# Fitting an antibody to a heavy-metal-associated domain

How can an antibody grip a surface that mixes charged helices with a loop bearing a tryptophan and exposed backbone? Polar groups that give up water need new partners, while nonpolar groups need a close fit. The target posing this problem is a heavy-metal-associated domain-containing protein from Promicromonospora.

Target sequence: MRTTELYVNTGTCEHCRRALFTELSAVPGVWRVRIDATSGLVTFRTLSPVDRTRVETAVTDAGFEVRAWR

Starting antibody Fv: VH: EVQLVESGGGLVQPGGSLRLSCAASGFTFSDYYMHWVRQAPGKGLEWVGAIGVASGRTNYADSVKGRFTISADTSKNTAYLQMNSLRAEDTAVYYCARFDLEIDARFFGYWGQGTLVTVSS VL: DIQMTQSPSSLSASVGDRVTITCRASQVIDELLAWYQQKPGKAPKLLIYAADELQSGVPSRFSGSGSGTDFTLTISSLQPEDFATYYCQQGLGESLTFGQGTKVEIK

The two are predicted to dock like this:
């Protein structure tokens, strides 16, 4: 079990963050998604490995952009 | 209050087509994935597929890929299940369902009442 | 797809009995498991999510346990309204899958 972290461009609207939560939660193996609106930090739990391309697509589909992985 | 109401079920011949509707209310429809889950008479539950309402992203169970299509109309707060090339084993009560985002997992906190599809000669 | 196998397929019990239902996944699913109750003619109702978390409004006599591949739903003191069919569901895979169900009958 792993905690995965990435940063997205900061978005302030609650609807936008809910869309991000929804798209990330739909990625197989991704759960317990948390989003910090101030920093743009996104954390989630995975069983390794997570498909980074699927995660980046989910972020883009929600109208965000991945700035960095940690 | 979250409500999901399915409609459009009925009797159809094998090889035929039918479109089911899931009317949603009490929540921001575009924030969610809408799922279809079916249950053959006297049998267990089978997930059919889902659509991300805003993204249009779909996913389907192998048993229905190529025959079923899920769509959503945000102006009507309604998801659709288009069923083509129907078979006897598609006979079931069809539920639409939604995750409960308060529990942050992939589990169905909200269900409609179901609509019956019977595929028979 | 991840196969979910429930045991037993059915059971009979008396009011007040402790009832245990098991669910086994064909691969490790960590804690991504839910339990549902379904009464005849009704839609399923979520009881337990994330293996052991009780859904709001569900009586405390229901509990879940397990991690990995083996999971258990327990009803500590069976009540007449608990007469239903119970399903487990994995939330890990690309396709979501349910167990085949366990019918609980009152003696």
């Amino acid at each position: 079990m792993r905690t995965t972290e990435l940063y997205v461009n900061t978005g302030t609207c609650e609807h936008c963050r809910r869309a991000l939560f929804t798209e990330l939660s739909a990625v197989p193996g991704v759960w317990r998604v948390r989003i910090d609106a101030t920093s743009g930090l996104v954390t989630f739990r995975t069983l390794s490995p997570v498909d980074r391309t699927r995660v980046e697509t989910a972020v883009t589909d929600a109208g965000f952009e991945v700035r960095a992985w940690r | 209050e979250v409500q999901l109401v399915e409609s459009g079920g009925g009797l159809v011949q094998p090889g035929g087509s039918l479109r089911l509707s899931c009317a949603a209310s009490g929540f921001t429809f575009s924030d969610y994935y809408m799922h279809w889950v079916r249950q053959a008479p006297g049998k267990g539950l089978e997930w059919v597929g889902a659509i991300g309402v805003a993204s249009g992203r779909t996913n389907y169970a192998d048993s229905v890929k190529g025959r079923f299509t899920i769509s959503a109309d945000t102006s009507k707060n309604t998801a659709y299940l288009q069923m083509n090339s129907l078979r006897a084993e598609d006979t079931a009560v069809y539920y639409c369902a939604r995750f409960d985002l308060e529990i942050d997992a992939r589990f169905f906190g909200y269900w409609g009442q179901g609509t019956l599809v019977t595929v028979s000669s | 797809d991840i196969q979910m196998t429930q045991s037993p397929s059915s059971l009979s019990a008396s009011v007040g009995d402790r009832v245990t239902i098991t669910c086994r996944a064909s691969q490790v699913i960590d804690e991504l498991l839910a339990w549902y109750q379904q009464k005849p003619g009704k839609a399923p109702k979520l009881l337990i999510y994330a293996a052991d978390e009780l859904q709001s409004g569900v009586p405390s006599r229901f509990s879940g346990s397990g991690s990995g591949t083996d999971f258990t739903l327990t009803i500590s003191s069976l009540q007449p309204e608990d007469f239903a069919t119970y399903y487990c569901q994995q939330g890990l895979g690309e396709s979501l899958t349910f167990g085949q169900g366990t019918k609980v009958e009152i003696k």

All structures and binding effects here are computed, not measured. Antibody residues are labelled heavy or light and numbered sequentially along each chain. Each mutant is built on and compared with the reference, the best design so far, which stays in place unless a replacement is stated.

## The target's loop backbone and helix face

Light L92, in CDR-L3, forms a backbone-to-backbone hydrogen bond with target G29. What does L92N do?

Result: Predicted binding is about the same. Asparagine keeps the bond, probably because it requires no particular side chain.

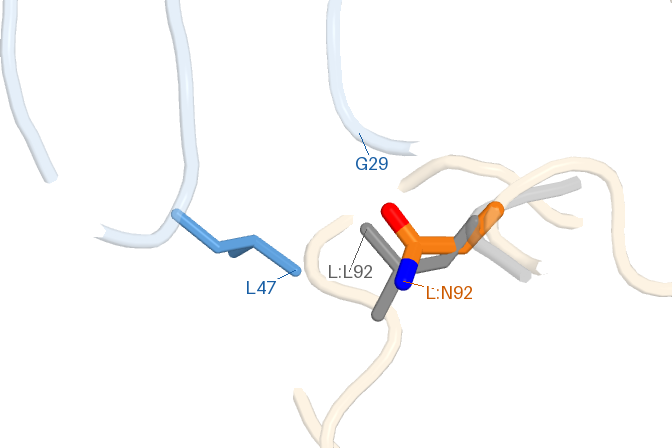
Light L92N near target G29 and L47, with the old side chain gray, the new one orange and target residues blue. In every panel, a dashed line is a polar contact in that particular model; the text counts only contacts that most of the models share.

Heavy S55, in CDR-H2, hydrogen-bonds to target E23 and rests against D61. How does S55K fare between these acids?

Result: The substitution makes little predicted difference. Lysine still touches target D61 but loses the hydrogen bond and forms no salt bridge, so nearby opposite charge seems insufficient.

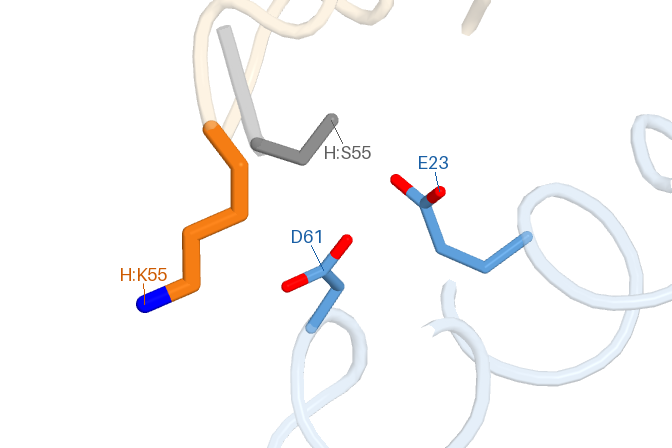
Heavy S55K with target E23 and D61.

Heavy Y33, in CDR-H1, lies against target T22, E23 and A26 and hydrogen-bonds to E23. In CDR-H3, heavy L101 touches target R18 and F21, and heavy R106 bonds to the backbone of target V27. What follows from combining Y33F, L101P and R106Y?

Result: The combination is predicted to weaken binding greatly. Phenylalanine, lacking the hydroxyl, loses target E23, and proline scarcely reaches R18 or F21. The new tyrosine touches target S25 and bonds to the V30 backbone. Lost polar and nonpolar contacts could both contribute, but this mutant cannot separate them.

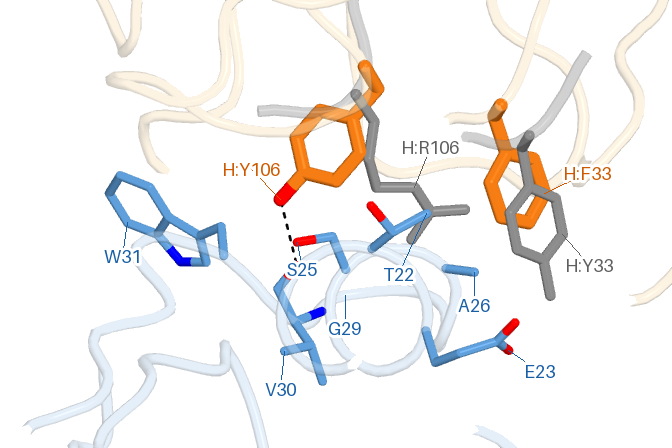
Heavy R106Y and Y33F with target T22, E23, S25, A26, V30 and W31.

What if heavy R106Y alone replaces the arginine bonded to target V27?

Result: This is predicted to weaken binding, though less than the triple substitution. Tyrosine bonds to the backbone of target S25, V27 and V30 and touches W31, so its contacts do not explain the loss. Arginine's charge or flexibility may suit this loop better.

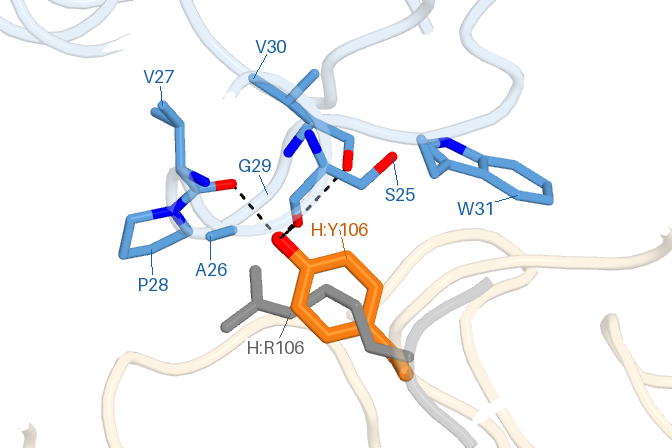
Heavy R106Y beside the target stretch from S25 to W31.

## The flanks and their charges

Light V28, in CDR-L1, only grazes target L47. Does V28A matter?

Result: Predicted binding hardly moves. Alanine grazes the same residue, suggesting that valine's extra carbons contribute little.

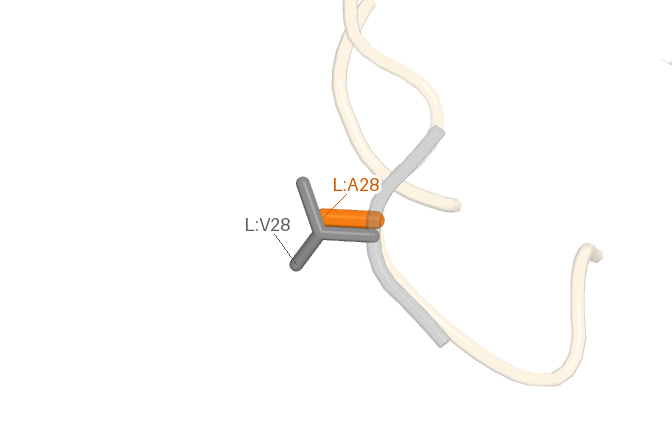
Light V28A, with no target residue close enough to be drawn.

Heavy D104, in CDR-H3, sets its acidic side chain against target F21. What happens with D104Y?

Result: No clear change in binding is predicted. Tyrosine leaves target F21 to lie against W31 and R32, hydrogen-bonding to the latter. The new contacts may merely offset the cost of accommodating a ring.

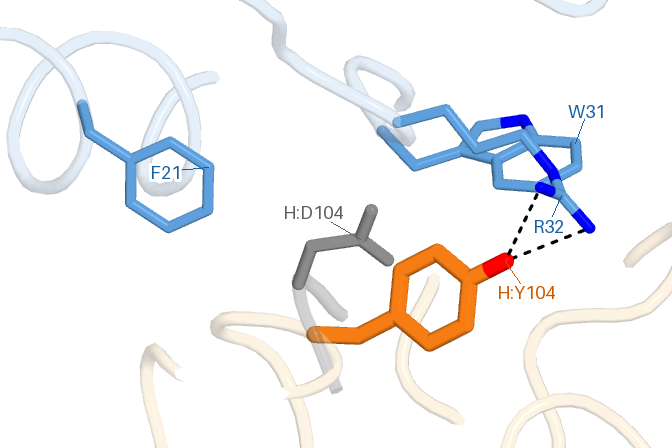
Heavy D104Y with target F21, W31 and R32.

Light E94, in CDR-L3, touches target P28 and forms a salt bridge with R54. What does shortening it through E94D do?

Result: Binding is predicted to hold steady. Aspartate keeps both interactions, so either acid apparently reaches far enough.

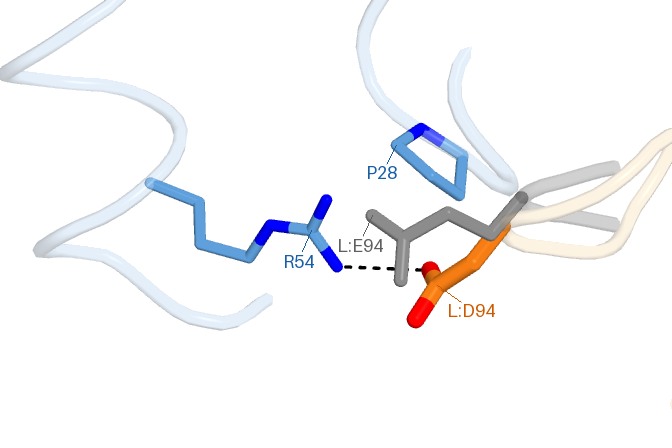
Light E94D with target P28 and R54.

Heavy R57, in CDR-H2, pairs with target D61 but sits near the like charge of target R54. How does R57K compare?

Result: The two are about level in predicted binding. Lysine bridges both target E23 and D61, perhaps gaining little because exposed charges are already well solvated.

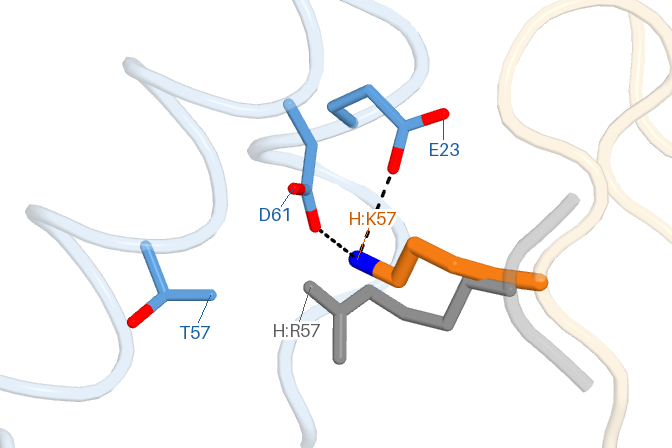
Heavy R57K with target E23, T57 and D61.

Heavy S30, in CDR-H1, just brushes target H15. What comes of the longer side chain in S30Q?

Result: Predicted binding stays much as it was. Glutamine finds no lasting partner and probably remains in water.

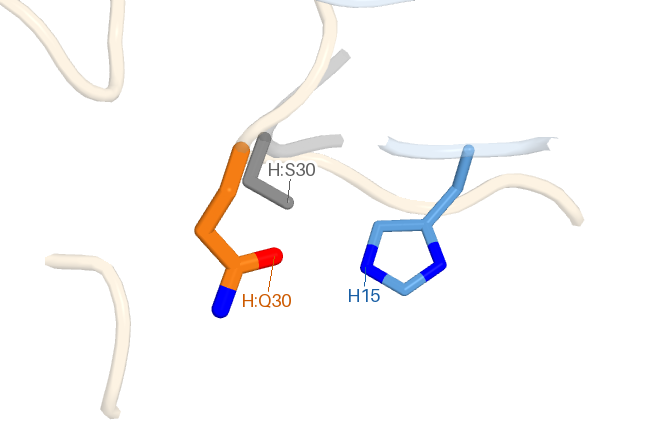
Heavy S30Q near target H15.

## CDR-H3 and the surrounding loops

Heavy D104 still rests against target F21. What does D104S do?

Result: It is predicted to strengthen binding, and this mutant becomes the reference. Serine makes no steady target contact, while heavy F99 now touches target T22 and heavy R106 loses its bond to V27. Removing a charge beside a nonpolar ring may help, but tyrosine removed it too without benefit, so small size may also matter.

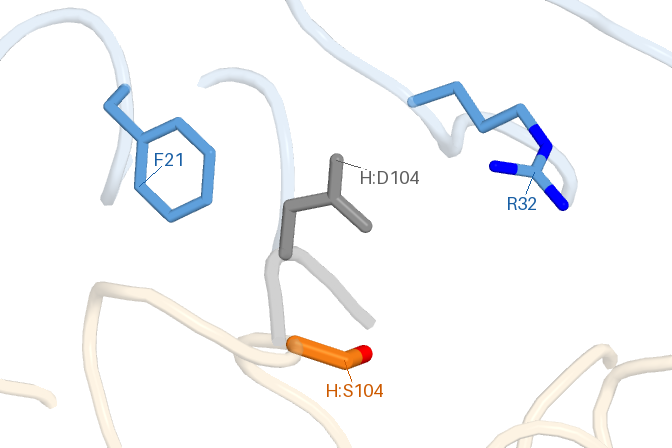
Heavy D104S with target F21 and R32.

Heavy D31, in CDR-H1, bonds to target H15 and T22 and pairs with R18. In CDR-L1, light D30 touches target W31 and L47 and pairs with R45, while light L32 touches W31. What do heavy D31P, light D30A and light L32I do together?

Result: Predicted binding is essentially unchanged. Both salt bridges go, but proline lies against target H15, R18 and A19, the two new light residues reach target M1, and more of the antibody meets W31. Nonpolar contact may compensate for the lost charge pairs.

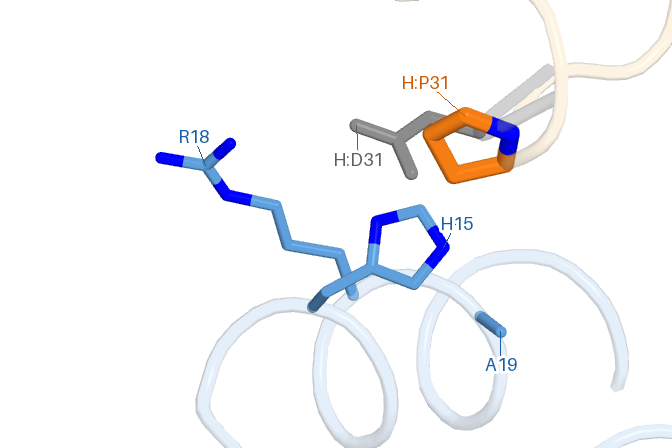
Heavy D31P with target H15, R18 and A19.

Heavy S55 bonds to target E23 and touches D61, heavy A105 in CDR-H3 touches target S25, and light L32 touches target W31. How does the combination of heavy S55H, heavy A105S and light L32A fare?

Result: Together they are predicted to strengthen binding, and all three enter the reference. Histidine keeps the contacts of position 55, and serine hydrogen-bonds to the backbone of target T22 and A26. Alanine still touches target W31, now joined by heavy F107. The added bonds and repacking are plausible causes, but no substitution can be credited individually.

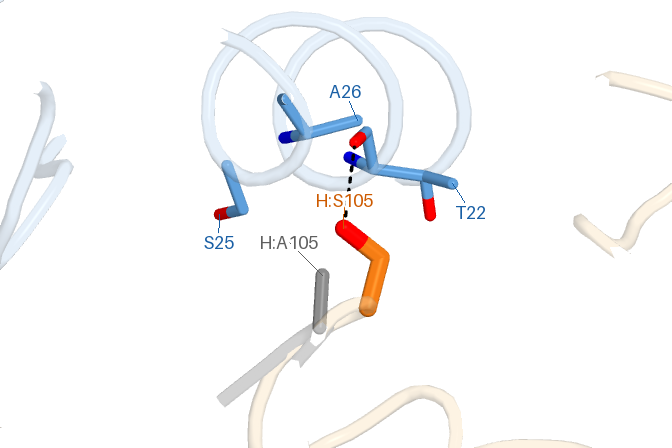
Heavy A105S with target T22, S25 and A26.

Heavy G109, in CDR-H3, has no steady target contact. Does G109A have an effect?

Result: The prediction shows little change in binding. Alanine also stays clear of the target, and the loop apparently tolerates its methyl group.

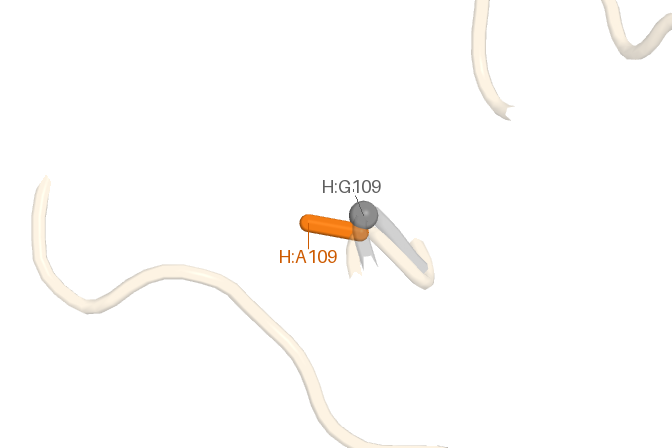
Heavy G109A, with no target residue within drawing range.

Light G93, in CDR-L3, barely reaches target P28. What about G93H?

Result: The substitution is predicted to weaken binding. Histidine gains no stable contact, while heavy S105 loses its bond to target T22 and heavy R106 its contact with A26. Glycine may allow a loop shape that seats both chains well.

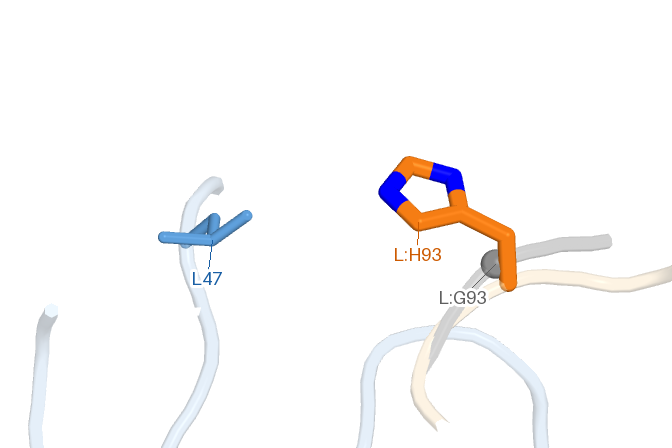
Light G93H near target L47.

Heavy F99, at the base of CDR-H3, rests against target T22. What happens with F99T?

Result: This change is predicted to strengthen binding and is carried into the reference. Threonine has no steady target contact, but heavy S105 trades its bond to target A26 for bonds to S25, and heavy E102 pairs with target R18. Removing the ring may let the loop settle more closely along the helix.

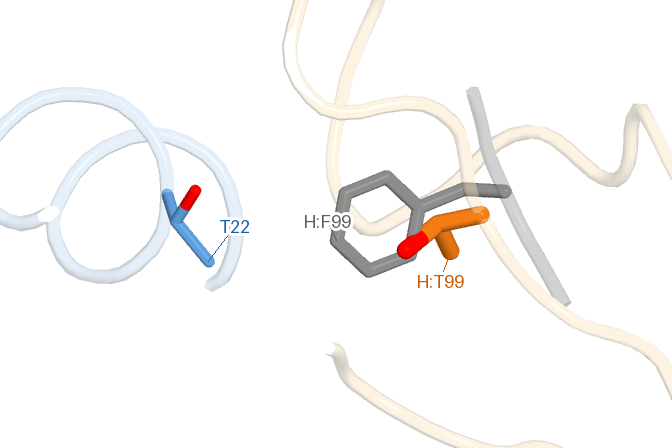
Heavy F99T near target T22.

## Around target W31 and E23

Light D30 now touches target M1 and W31 and pairs with R45. What does D30T do?

Result: Predicted binding remains similar. Threonine touches target M1 and L47 instead. Its salt bridge is gone, as is that between heavy E102 and target R18, suggesting that neither is essential.

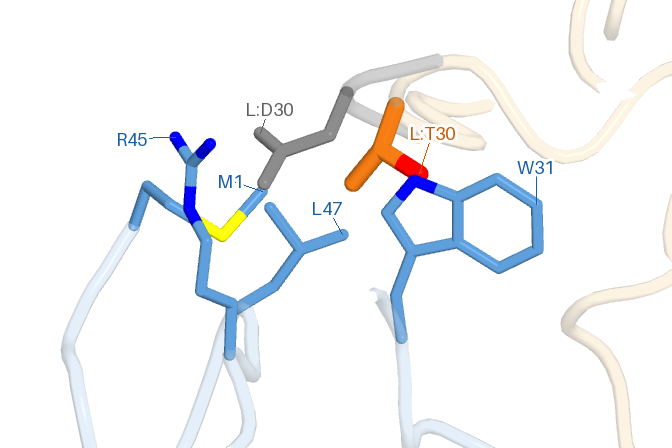
Light D30T with target M1, W31, R45 and L47.

Heavy Y33 still covers target T22, E23 and A26 and bonds to E23. How does Y33M compare?

Result: Methionine is predicted to weaken binding sharply. It touches only target A26, offering neither a flat ring nor a hydroxyl. The earlier mutant containing Y33F also lost the E23 bond, consistent with that bond mattering, although other substitutions accompanied it.

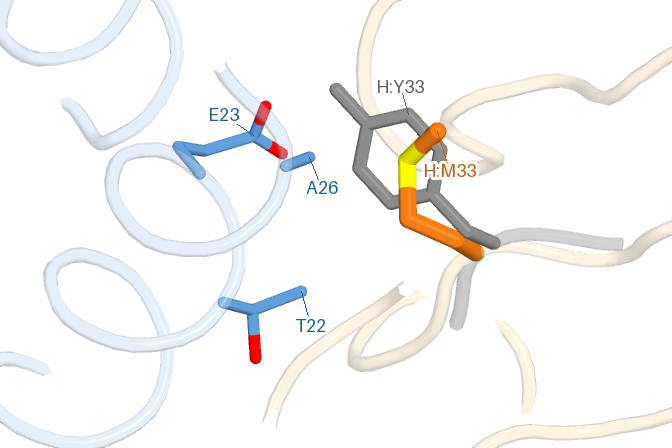
Heavy Y33M with target T22, E23 and A26.

Heavy A54 in CDR-H2 and light G91 in CDR-L3 lack steady target contacts, while light D30 meets target M1, W31 and R45. What do heavy A54G, light D30T and light G91A do together?

Result: Binding is predicted to stay about level. Threonine again touches target M1 and L47, and the other two positions remain out of contact. Since D30T alone was neutral, the added pair appears to have little net effect.

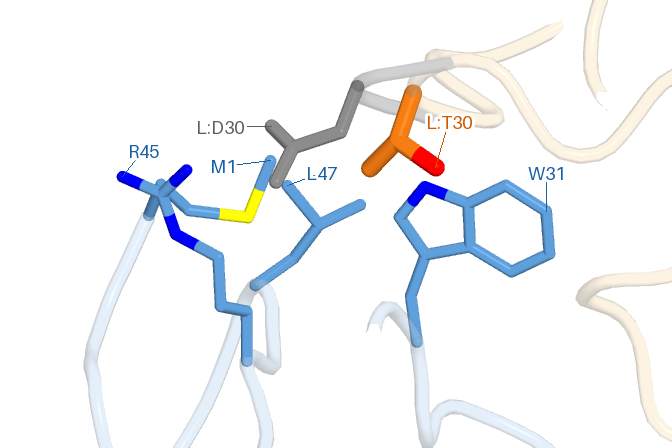
Light D30T with target M1, W31, R45 and L47.

## What this target wants

The best design carries heavy S55H, F99T, D104S and A105S with light L32A. It has a confidently modelled interface and is predicted to bind far more strongly than the starting antibody.

Final sequence: VH: EVQLVESGGGLVQPGGSLRLSCAASGFTFSDYYMHWVRQAPGKGLEWVGAIGVAHGRTNYADSVKGRFTISADTSKNTAYLQMNSLRAEDTAVYYCARTDLEISSRFFGYWGQGTLVTVSS VL: DIQMTQSPSSLSASVGDRVTITCRASQVIDEALAWYQQKPGKAPKLLIYAADELQSGVPSRFSGSGSGTDFTLTISSLQPEDFATYYCQQGLGESLTFGQGTKVEIK

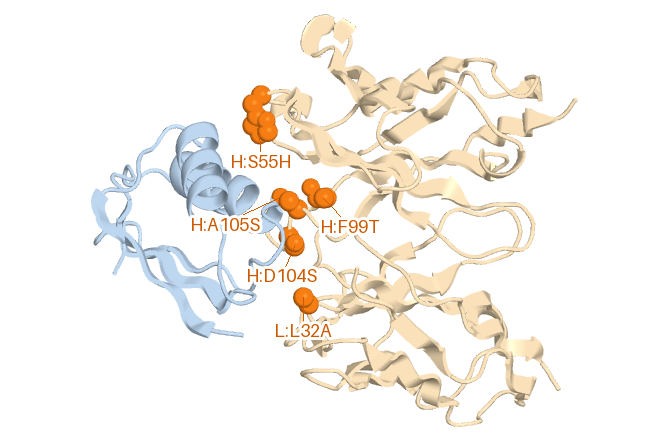
The final complex, with the target pale blue, the antibody pale orange and side chains that differ from the start shown as orange spheres.

The predictions favor tyrosine at heavy 33, its ring against the target helix and its hydroxyl on E23. They favor a compact polar CDR-H3, with threonine at heavy 99 and serine at 104, and arginine at 106 beside target A26 and P28. Serine at heavy 105 bonds to the helix and histidine at heavy 55 to target E23, though these were tested only together with light A32.

On the loop side, the best model surrounds target W31 with heavy F107 and light D30, E31, A32 and A50, while the backbone of light 92 bonds to target G29. Either base at heavy 57 serves target D61, and either acid at light 94 serves target R54. The predictions argue against methionine at heavy 33, tyrosine at heavy 106 and histidine in place of glycine at light 93, and against assuming that extra contacts mean a better fit.